A leucine on a short helix at the target's N-terminus lay at the heart of this site, with both chains of the starting antibody gathered around it. The target was an actinomycete protein of the DUF2255 family, and the binder was an antibody Fv. Every structure and binding outcome here was predicted from modelled complexes, and none was measured.

Target: MTLAQARTQTCTVITRGRRTGAHHVTRVWFTVIDAHFYAASRRGLQGDWLQNALHSGSLEVRAMGSSWRGPASLVAVEDAPRVVEAFAEKYYKHPKVIAAWRQHAPTFVEVDLREQNAAT

Starting Fv, numbered sequentially along each chain: VH: EVQLVESGAEVKKPGSSVKVSCMASGGTFSRYYYSWVRQAPGQGLEWMGGIAPSYGGINYAQKFQGRVTITADASTSTVYMELSSLRSEDTAVYYCAREPTPSLYTRRDSSSYVWGQGTTVTVSS VL: QSALTQPASLSGSPGQSITISCSGSSSNIDEDQPFSWYQQHPGKAPKLIIYDDDDRASGVSDRLSGSKSGTTASLTISGLQAEDEADYYCSSYDSNSELVFGGGTKLTVL

Backbone model:
């Protein structure tokens, strides 16, 4: 992942439907902490892309014409404040959203990209 | 105060290679993105490539792909740029530059943006 | 040619305002990428003056301001002073993740 790819405002998360196999494509806010990718779900656990990712245990992420796939899991509630502060650094020009997230964090998905970085 | 200190001026012959070093002082070395940018006499700024030691790989400008090699040594807090098959057109000042990455560990403020003093490389026969 | 186009030169009188344009296209420049601006006096390294489109670097006068619309960035200098005479470069990351500098603008204060 290049600096430009990590800095872009949104990425695309891609999943397959649990029953149909159809592609689900959603634009999300994201940040990177070390080799871990974090995406925020606006709809939380009600989101189709998040449910599909949890079912398959992986998530495909695309930014600026490149894609990555890795193991995906929910960020635990006790770890969410750390992830909120990483989003606050990236999205500092959105102070109302960040203030709301500090009061009540959205659901985050973590994707481990370490094997993708090691392969290249 | 964070500084990027580059190696001294070089005079090289066509066809040879040059390796310029850039030592970072202060701050967390591996958390930043490091670029090499050159400026030929009377010309503008030209990006050559960059490296993110902690989370990203290396990317090179297409123009320099195959001739440029960028490496980092975290134990000495040093970034290197090697340019091979030198030509007279490679005569320039070579800058290293640092910028923040999107993480908890680097702030997006002006103190995270630092440039070296520049290294003059002269290629002449 | 750079993916970012700047005028090669501009001039202004002391006390005037000037704006330096930096134009890309959606085919070459990602609208989500921030622009930076650098000032370079003769014989010196470039100095960051604007980052993240419109944030001034530490110690930079509030006479200097940045803005962005789509893939075009602008640097405005109000109340021109002799010290503003320099070369100015914009930069952003292109759609191939390469850092691009504009060709530079030589600003003369007459």
């Amino acid at each position: 992942m290049t600096l430009a790819q990590a800095r872009t405002q949104t990425c695309t998360v891609i999943t397959r439907g649990r029953r149909t196999g159809a592609h689900h494509v959603t634009r999300v806010w994201f940040t990177v902490i070390d080799a871990h990718f974090y995406a925020a779900s606006r709809r939380g656990l009600q989101g189709d892309w998040l449910q599909n990712a949890l079912h398959s245990g992986s998530l495909e992420v695309r930014a600026m014409g490149s894609s990555w796939r890795g193991p995906a899991s929910l960020v635990a509630v006790e770890d969410a404040p750390r992830v909120v502060e990483a989003f606050a650094e990236k999205y500092y020009k959105h102070p109302k959203v960040i203030a709301a997230w500090r009061q009540h964090a959205p659901t985050f998905v973590e994707v481990d990209l370490r094997e993708q970085n090691a392969a290249t | 105060e964070v500084q990027l200190v580059e190696s001294g001026a070089e005079v090289k012959k066509p066809g040879s290679s040059v390796k310029v070093s850039c030592m970072a002082s202060g701050g967390t070395f591996s958390r930043y993105y490091y670029s090499w940018v050159r400026q030929a006499p009377g010309q503008g700024l030209e990006w050559m490539g960059g490296i993110a030691p902690s989370y990203g790989g290396i990317n090179y400008a297409q123009k320099f792909q195959g001739r440029v090699t960028i490496t980092a040594d975290a134990s000495t807090s040093t970034v290197y740029m090697e340019l091979s098959s030198l030509r007279s057109e490679d005569t320039a000042v070579y800058y290293c530059a640092r910028e923040p990455t999107p993480s908890l560990y680097t702030r997006r403020d002006s103190s995270s943006y630092v440039w070296g003093q520049g290294t003059t490389v002269t290629v002449s026969s | 040619q750079s993916a970012l186009t700047q005028p090669a030169s501009l001039s202004g009188s002391p006390g005037q305002s000037i704006t330096i344009s930096c134009s890309g296209s959606s085919s070459n420049i990602d609208e989500d990428q921030p622009f930076s601006w650098y000032q370079q006096h003769p014989g010196k390294a470039p100095k960051l003056i604007i980052y993240d489109d419109d944030d001034r670097a530490s110690g930079v006068s509030d006479r200097l301001s940045g803005s962005k619309s789509g893939t075009t960035a602008s640097l405005t200098i109000s109340g021109l002073q002799a010290e503003d005479e320099a070369d100015y470069y914009c930069s952003s990351y292109d759609s191939n993740s390469e850092l691009v500098f504009g060709g530079g603008t030589k600003l003369t204060v007459l």

That leucine, target Leu3, touched heavy Tyr33, Glu99 and Thr101 and light Tyr93. The heavy chain also reached target Arg7, Asp34 and a second helix around Glu85, while light CDR-L2 met target Tyr92 and Lys93. Each mutant was compared with the parent, meaning the best design up to that point.

The heavy p.Leu104Pro mutant was predicted to bind far better than the starting design. In CDR-H3, proline kept leucine's contacts with target Arg82, Glu85 and Ala86 and added Ile33, while heavy Arg108 came to rest against target Glu89. The compact ring may have fitted more closely and stiffened the loop. This mutant became the parent.

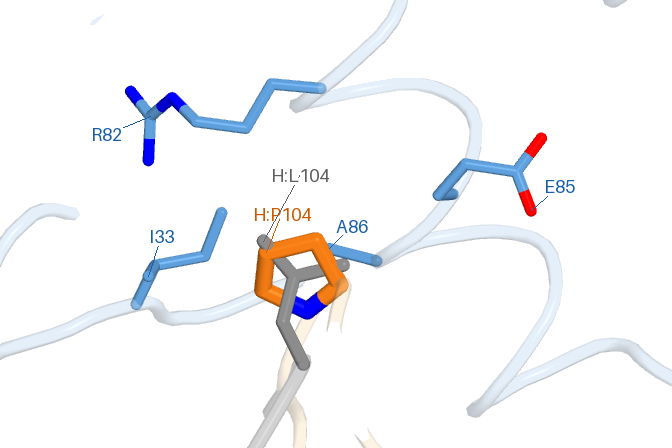
Heavy p.Leu104Pro beside target Ile33, Arg82, Glu85 and Ala86, with the old side chain gray, the new one orange and the target's residues blue. Each close-up shows one of several predicted models, with close polar atoms joined by dashes; the text follows the consensus of the predictions, so the two can differ.

For heavy p.Asn59Ser with light p.Asp32Tyr, the predicted outcome was a loss of binding. The shorter serine in CDR-H2 hardly reached target Thr2, where asparagine had packed. Tyrosine in CDR-L1 still lay against target Gln9 but lacked aspartate's hydrogen bonds to Thr8 and the Gln9 backbone. Either mutation could have been responsible, and neither was kept.

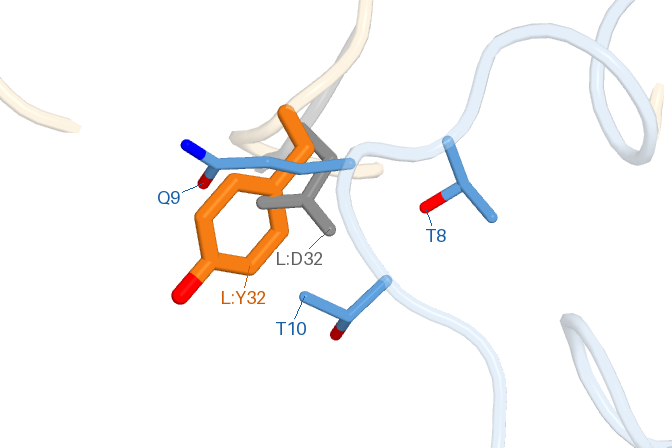
Light p.Asp32Tyr with target Thr8, Gln9 and Thr10.

Heavy p.Tyr55Val with heavy p.Arg107Ser left the predicted hold on the target far looser. Tyr55 had lain against target Asp34 and Ala35, and Arg107 had sat near the like charge of target Arg102. Removing that possible repulsion did not rescue the pair. The mutant could not be placed reliably on the target, so its contacts offered no explanation.

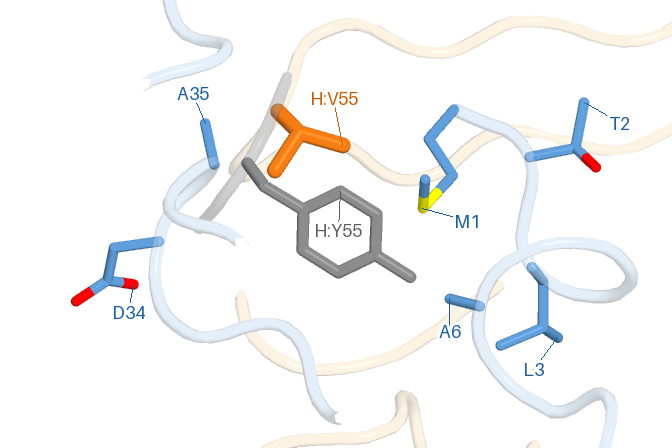
Heavy p.Tyr55Val with target Met1, Thr2, Leu3, Ala6, Asp34 and Ala35.

The heavy p.Tyr33Trp mutant's modelled binding roughly matched the parent's. The larger ring in CDR-H1 still covered target Leu3 and extended to Thr2, and heavy Tyr55 gained a hydrogen bond to the backbone of target Met1. There was evidently room for tryptophan, but the added contacts brought no clear benefit, and the parent stayed.

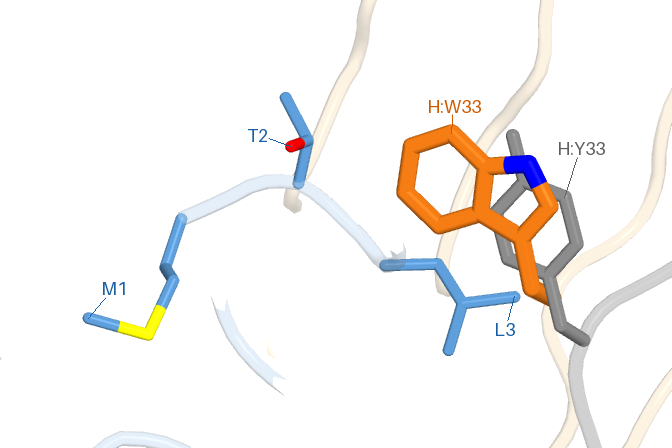
Heavy p.Tyr33Trp with target Met1, Thr2 and Leu3.

Heavy p.Pro102Phe brought a large loss in predicted binding. This CDR-H3 proline had nestled against target Ala6 and Arg7, and the mutant yielded no trustworthy complex. A bulky ring may not have fitted so close to the helix, or the loop may have needed proline's constrained backbone.

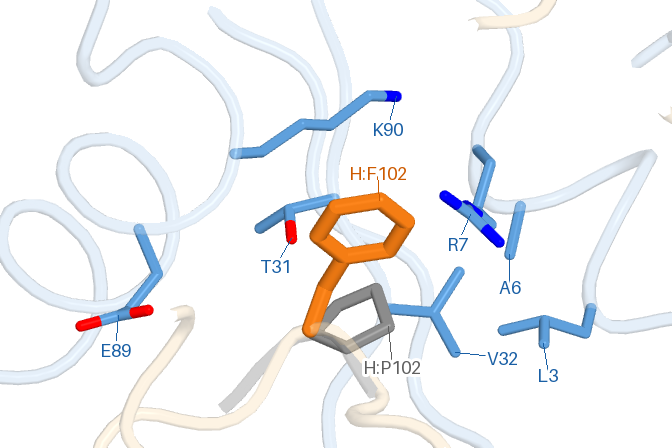
Heavy p.Pro102Phe with target Leu3, Ala6, Arg7, Thr31, Val32, Glu89 and Lys90.

Heavy p.Pro102Phe with heavy p.Pro104Leu made the computed grip far weaker than the parent's. This removed the prolines facing both target helices, and again no dependable arrangement emerged. Since Phe102 had been so damaging alone, the pair said little more about position 104.

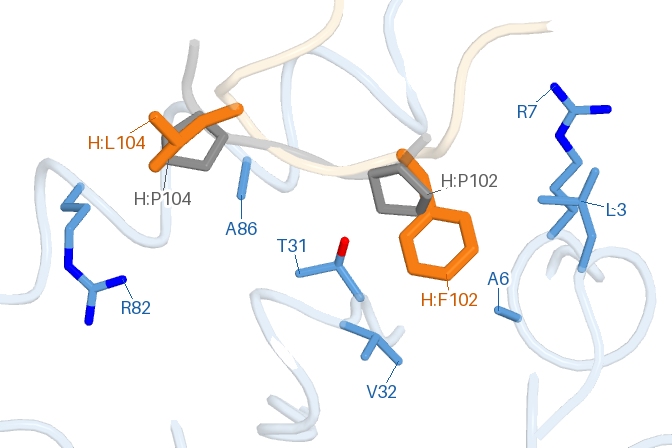
Heavy p.Pro102Phe and p.Pro104Leu with target Leu3, Ala6, Arg7, Thr31, Val32, Arg82 and Ala86.

The mutant carrying heavy p.Ser54Arg and p.Tyr55Leu was predicted to outperform the parent. Serine had only grazed target Asp34, whereas arginine packed against it, formed a salt bridge and made a backbone hydrogen bond with Ala35. Leucine traded tyrosine's contacts for the hydrophobic target Val32, which heavy Pro102 now also touched, although light Asp32 stopped packing against target Thr8. Both substitutions made chemical sense, but their contributions could not be separated. Both were carried forward.

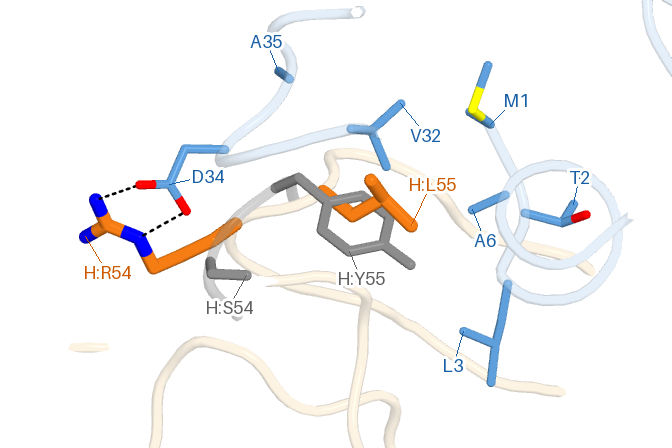
Heavy p.Ser54Arg and p.Tyr55Leu with target Met1, Thr2, Leu3, Ala6, Val32, Asp34 and Ala35.

The predicted result of light p.Gln33Asp was poorer engagement. Glutamine in CDR-L1 had packed on target Ala4 and hydrogen-bonded to its backbone. The shorter, charged aspartate bonded to target Thr8 instead, while light Asp32 lost its own bond there. Giving up Ala4 was a plausible cause.

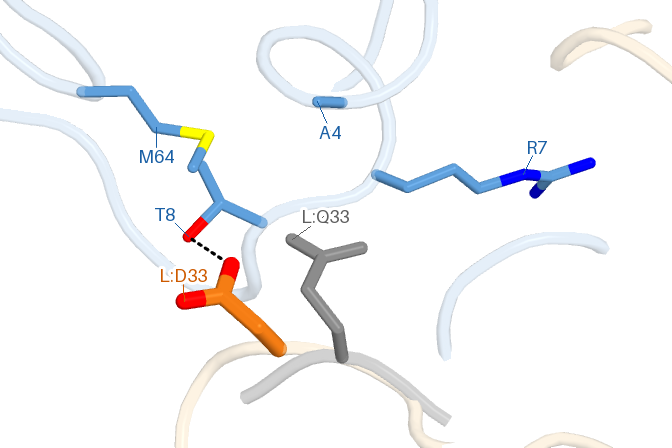
Light p.Gln33Asp with target Ala4, Arg7, Thr8 and Met64.

Heavy p.Glu99Arg greatly loosened the modelled hold. Both side chains touched target Leu3, but in the mutant light Tyr93 lost that leucine, and hydrogen bonds to target Thr8 and the Lys90 backbone disappeared. Glu99 had formed a salt bridge with target Arg7 in the starting complex, so a positive charge here may have been unwelcome, though that bridge was not evident in the parent.

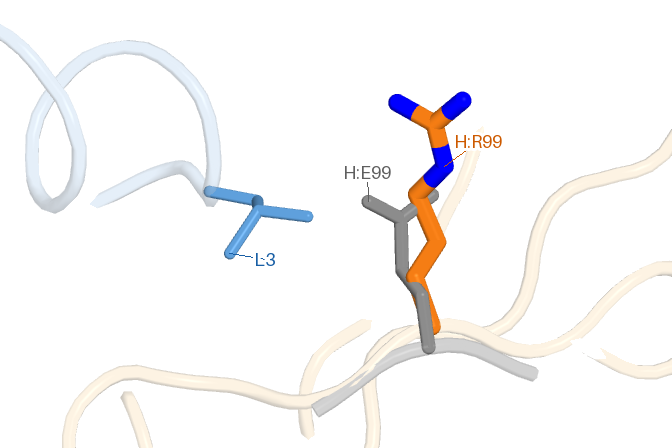
Heavy p.Glu99Arg with target Leu3.

The heavy p.Pro100Leu mutant fell short of the parent in predicted binding. Its backbone hydrogen bond to target Arg7 survived, but contacts shifted elsewhere: heavy Arg31 lost its salt bridge to target Asp34, and heavy Arg108 exchanged a bond to the target's Lys90 backbone for a salt bridge with Glu89. Such scattered effects suggested that proline had helped to set the shape of CDR-H3.

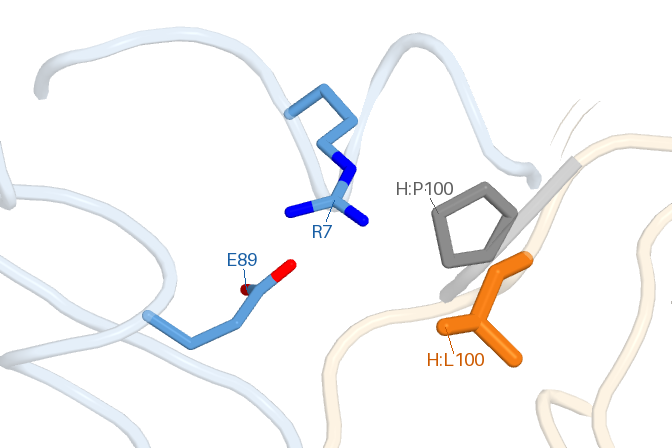
Heavy p.Pro100Leu with target Arg7 and Glu89.

Light p.Gln33Leu produced essentially no change in predicted engagement, and the parent was retained. Leucine could not make glutamine's hydrogen bond, but it stayed on target Ala4 and spread onto Arg7, Thr8 and Met64. That packing may have offset the missing bond and light Tyr93's lost contact with target Leu3. Unlike aspartate, both tolerated residues were uncharged and reached Ala4.

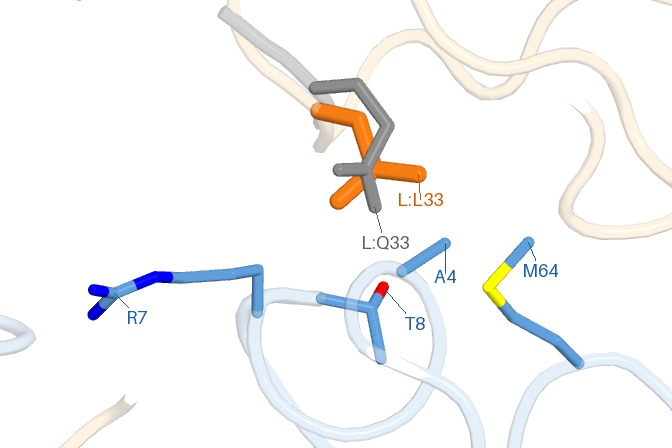
Light p.Gln33Leu with target Ala4, Arg7, Thr8 and Met64.

Heavy p.Ile58Thr with heavy p.Thr106Lys left the expected hold about as it was. Position 58 had no consistent contact with the target, and lysine, like threonine, only brushed target Glu89 despite its complementary charge. Heavy Leu55 picked up target Leu3 and Ala6 without evident benefit, and the pair was set aside.

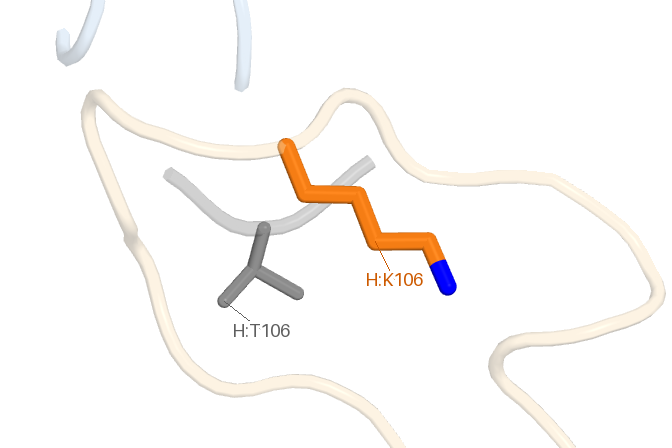
Heavy p.Thr106Lys, with no target residue close enough to be drawn.

The mutant with heavy p.Arg54Asn and p.Glu99Tyr was computed to bind less well than the parent. Asparagine preserved the backbone bond to target Ala35 but lost the packing and salt bridge at Asp34. Tyr99 still touched target Leu3, while heavy Pro102 left target Val32. The missing charge pair was a plausible cause, but replacing Glu99 could also have contributed.

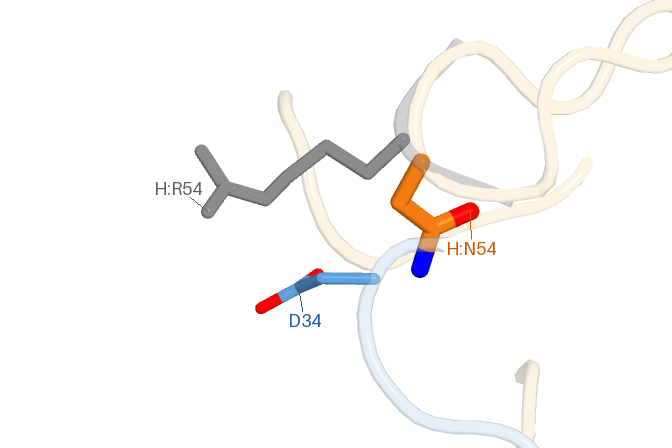
Heavy p.Arg54Asn with target Asp34.

For heavy p.Tyr33Leu with heavy p.Tyr105Ser, the outcome was a steep drop in predicted binding, with no reliable placement on the target. Tyr33 had covered target Leu3, whereas Tyr105 had scarcely touched target Arg82. Losing the aromatic ring over Leu3 was the more obvious suspect, although Tyr105 might have supported its own loop.

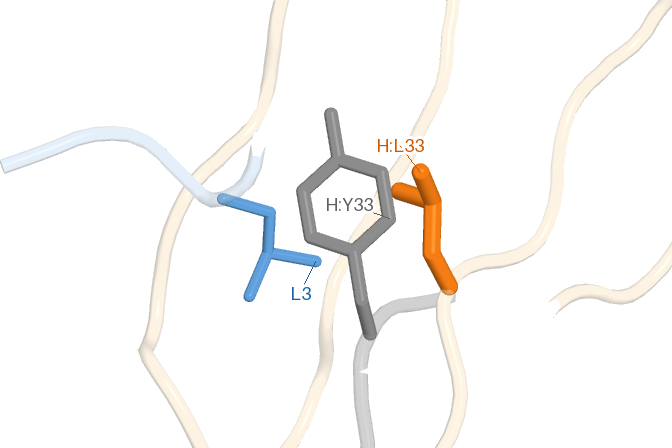
Heavy p.Tyr33Leu with target Leu3.

Heavy p.Tyr33Trp with heavy p.Thr106Lys tightened the predicted hold. Tryptophan again spanned target Thr2 and Leu3, and lysine remained at the fringe of Glu89. Heavy Leu55 and Gly57 engaged target Met1 and heavy Arg108 formed a salt bridge with target Glu89, while heavy Thr101 left Leu3. Each mutation had appeared in an earlier neutral mutant, so the gain may have depended on their combination, or on tryptophan meeting the altered CDR-H2. This mutant became the parent.

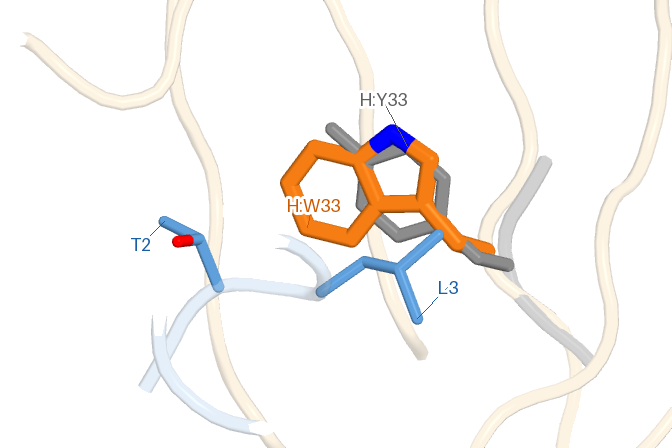
Heavy p.Tyr33Trp with target Thr2 and Leu3.

The light p.Tyr93Leu mutant was predicted to bind far worse than the parent. The CDR-L3 tyrosine had lain across target Leu3 and Ala4, and with leucine no convincing complex formed. Hydrophobicity alone was apparently insufficient, perhaps because the broad ring also supported the neighbouring loops.

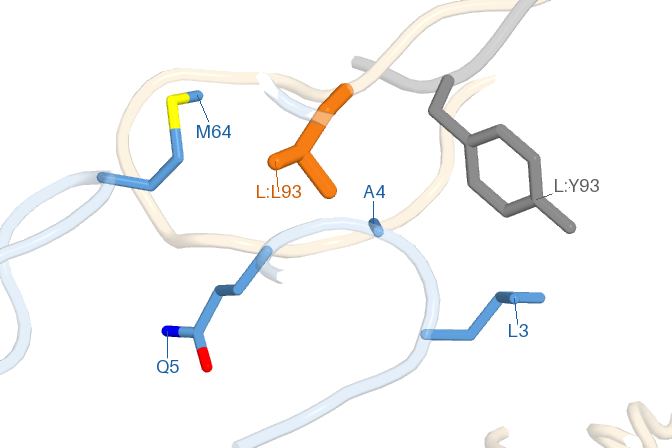
Light p.Tyr93Leu with target Leu3, Ala4, Gln5 and Met64.

The best design therefore carried heavy p.Tyr33Trp, p.Ser54Arg, p.Tyr55Leu, p.Leu104Pro and p.Thr106Lys, with the light chain unchanged. Its interface was modelled with confidence, and it was predicted to bind far better than the starting Fv.

Final Fv: VH: EVQLVESGAEVKKPGSSVKVSCMASGGTFSRYWYSWVRQAPGQGLEWMGGIAPRLGGINYAQKFQGRVTITADASTSTVYMELSSLRSEDTAVYYCAREPTPSPYKRRDSSSYVWGQGTTVTVSS VL: QSALTQPASLSGSPGQSITISCSGSSSNIDEDQPFSWYQQHPGKAPKLIIYDDDDRASGVSDRLSGSKSGTTASLTISGLQAEDEADYYCSSYDSNSELVFGGGTKLTVL

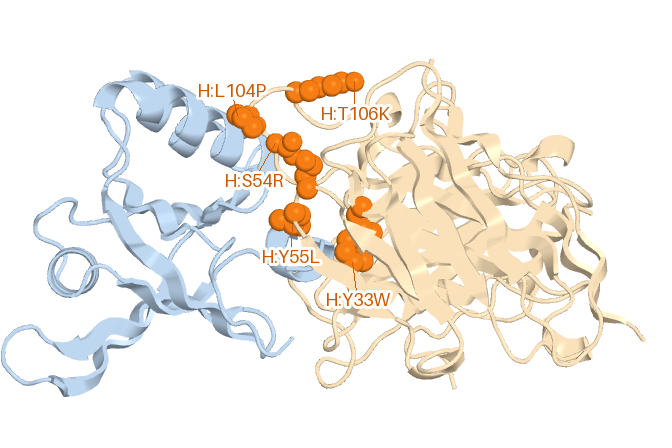
The whole final complex, with the target pale blue, the binder pale orange and the side chains that differ from the start as orange spheres.

Overall, the predictions favored aromatic cover for the target's Leu3 and its neighbours, from tryptophan or tyrosine at heavy 33 and tyrosine at light 93. They favored prolines at heavy 100, 102 and 104 against the two helices, glutamate at heavy 99, and an uncharged residue reaching target Ala4 at light 33. Arginine at heavy 54, facing target Asp34, and leucine at heavy 55, on target Val32, were favored as a pair. The CDR-L2 aspartates at target Tyr92 and Lys93 persisted but were never varied. The predictions argued against replacing those prolines with bulkier residues, shrinking the aromatics around Leu3, or placing a positive charge at heavy 99 or a negative one at light 33.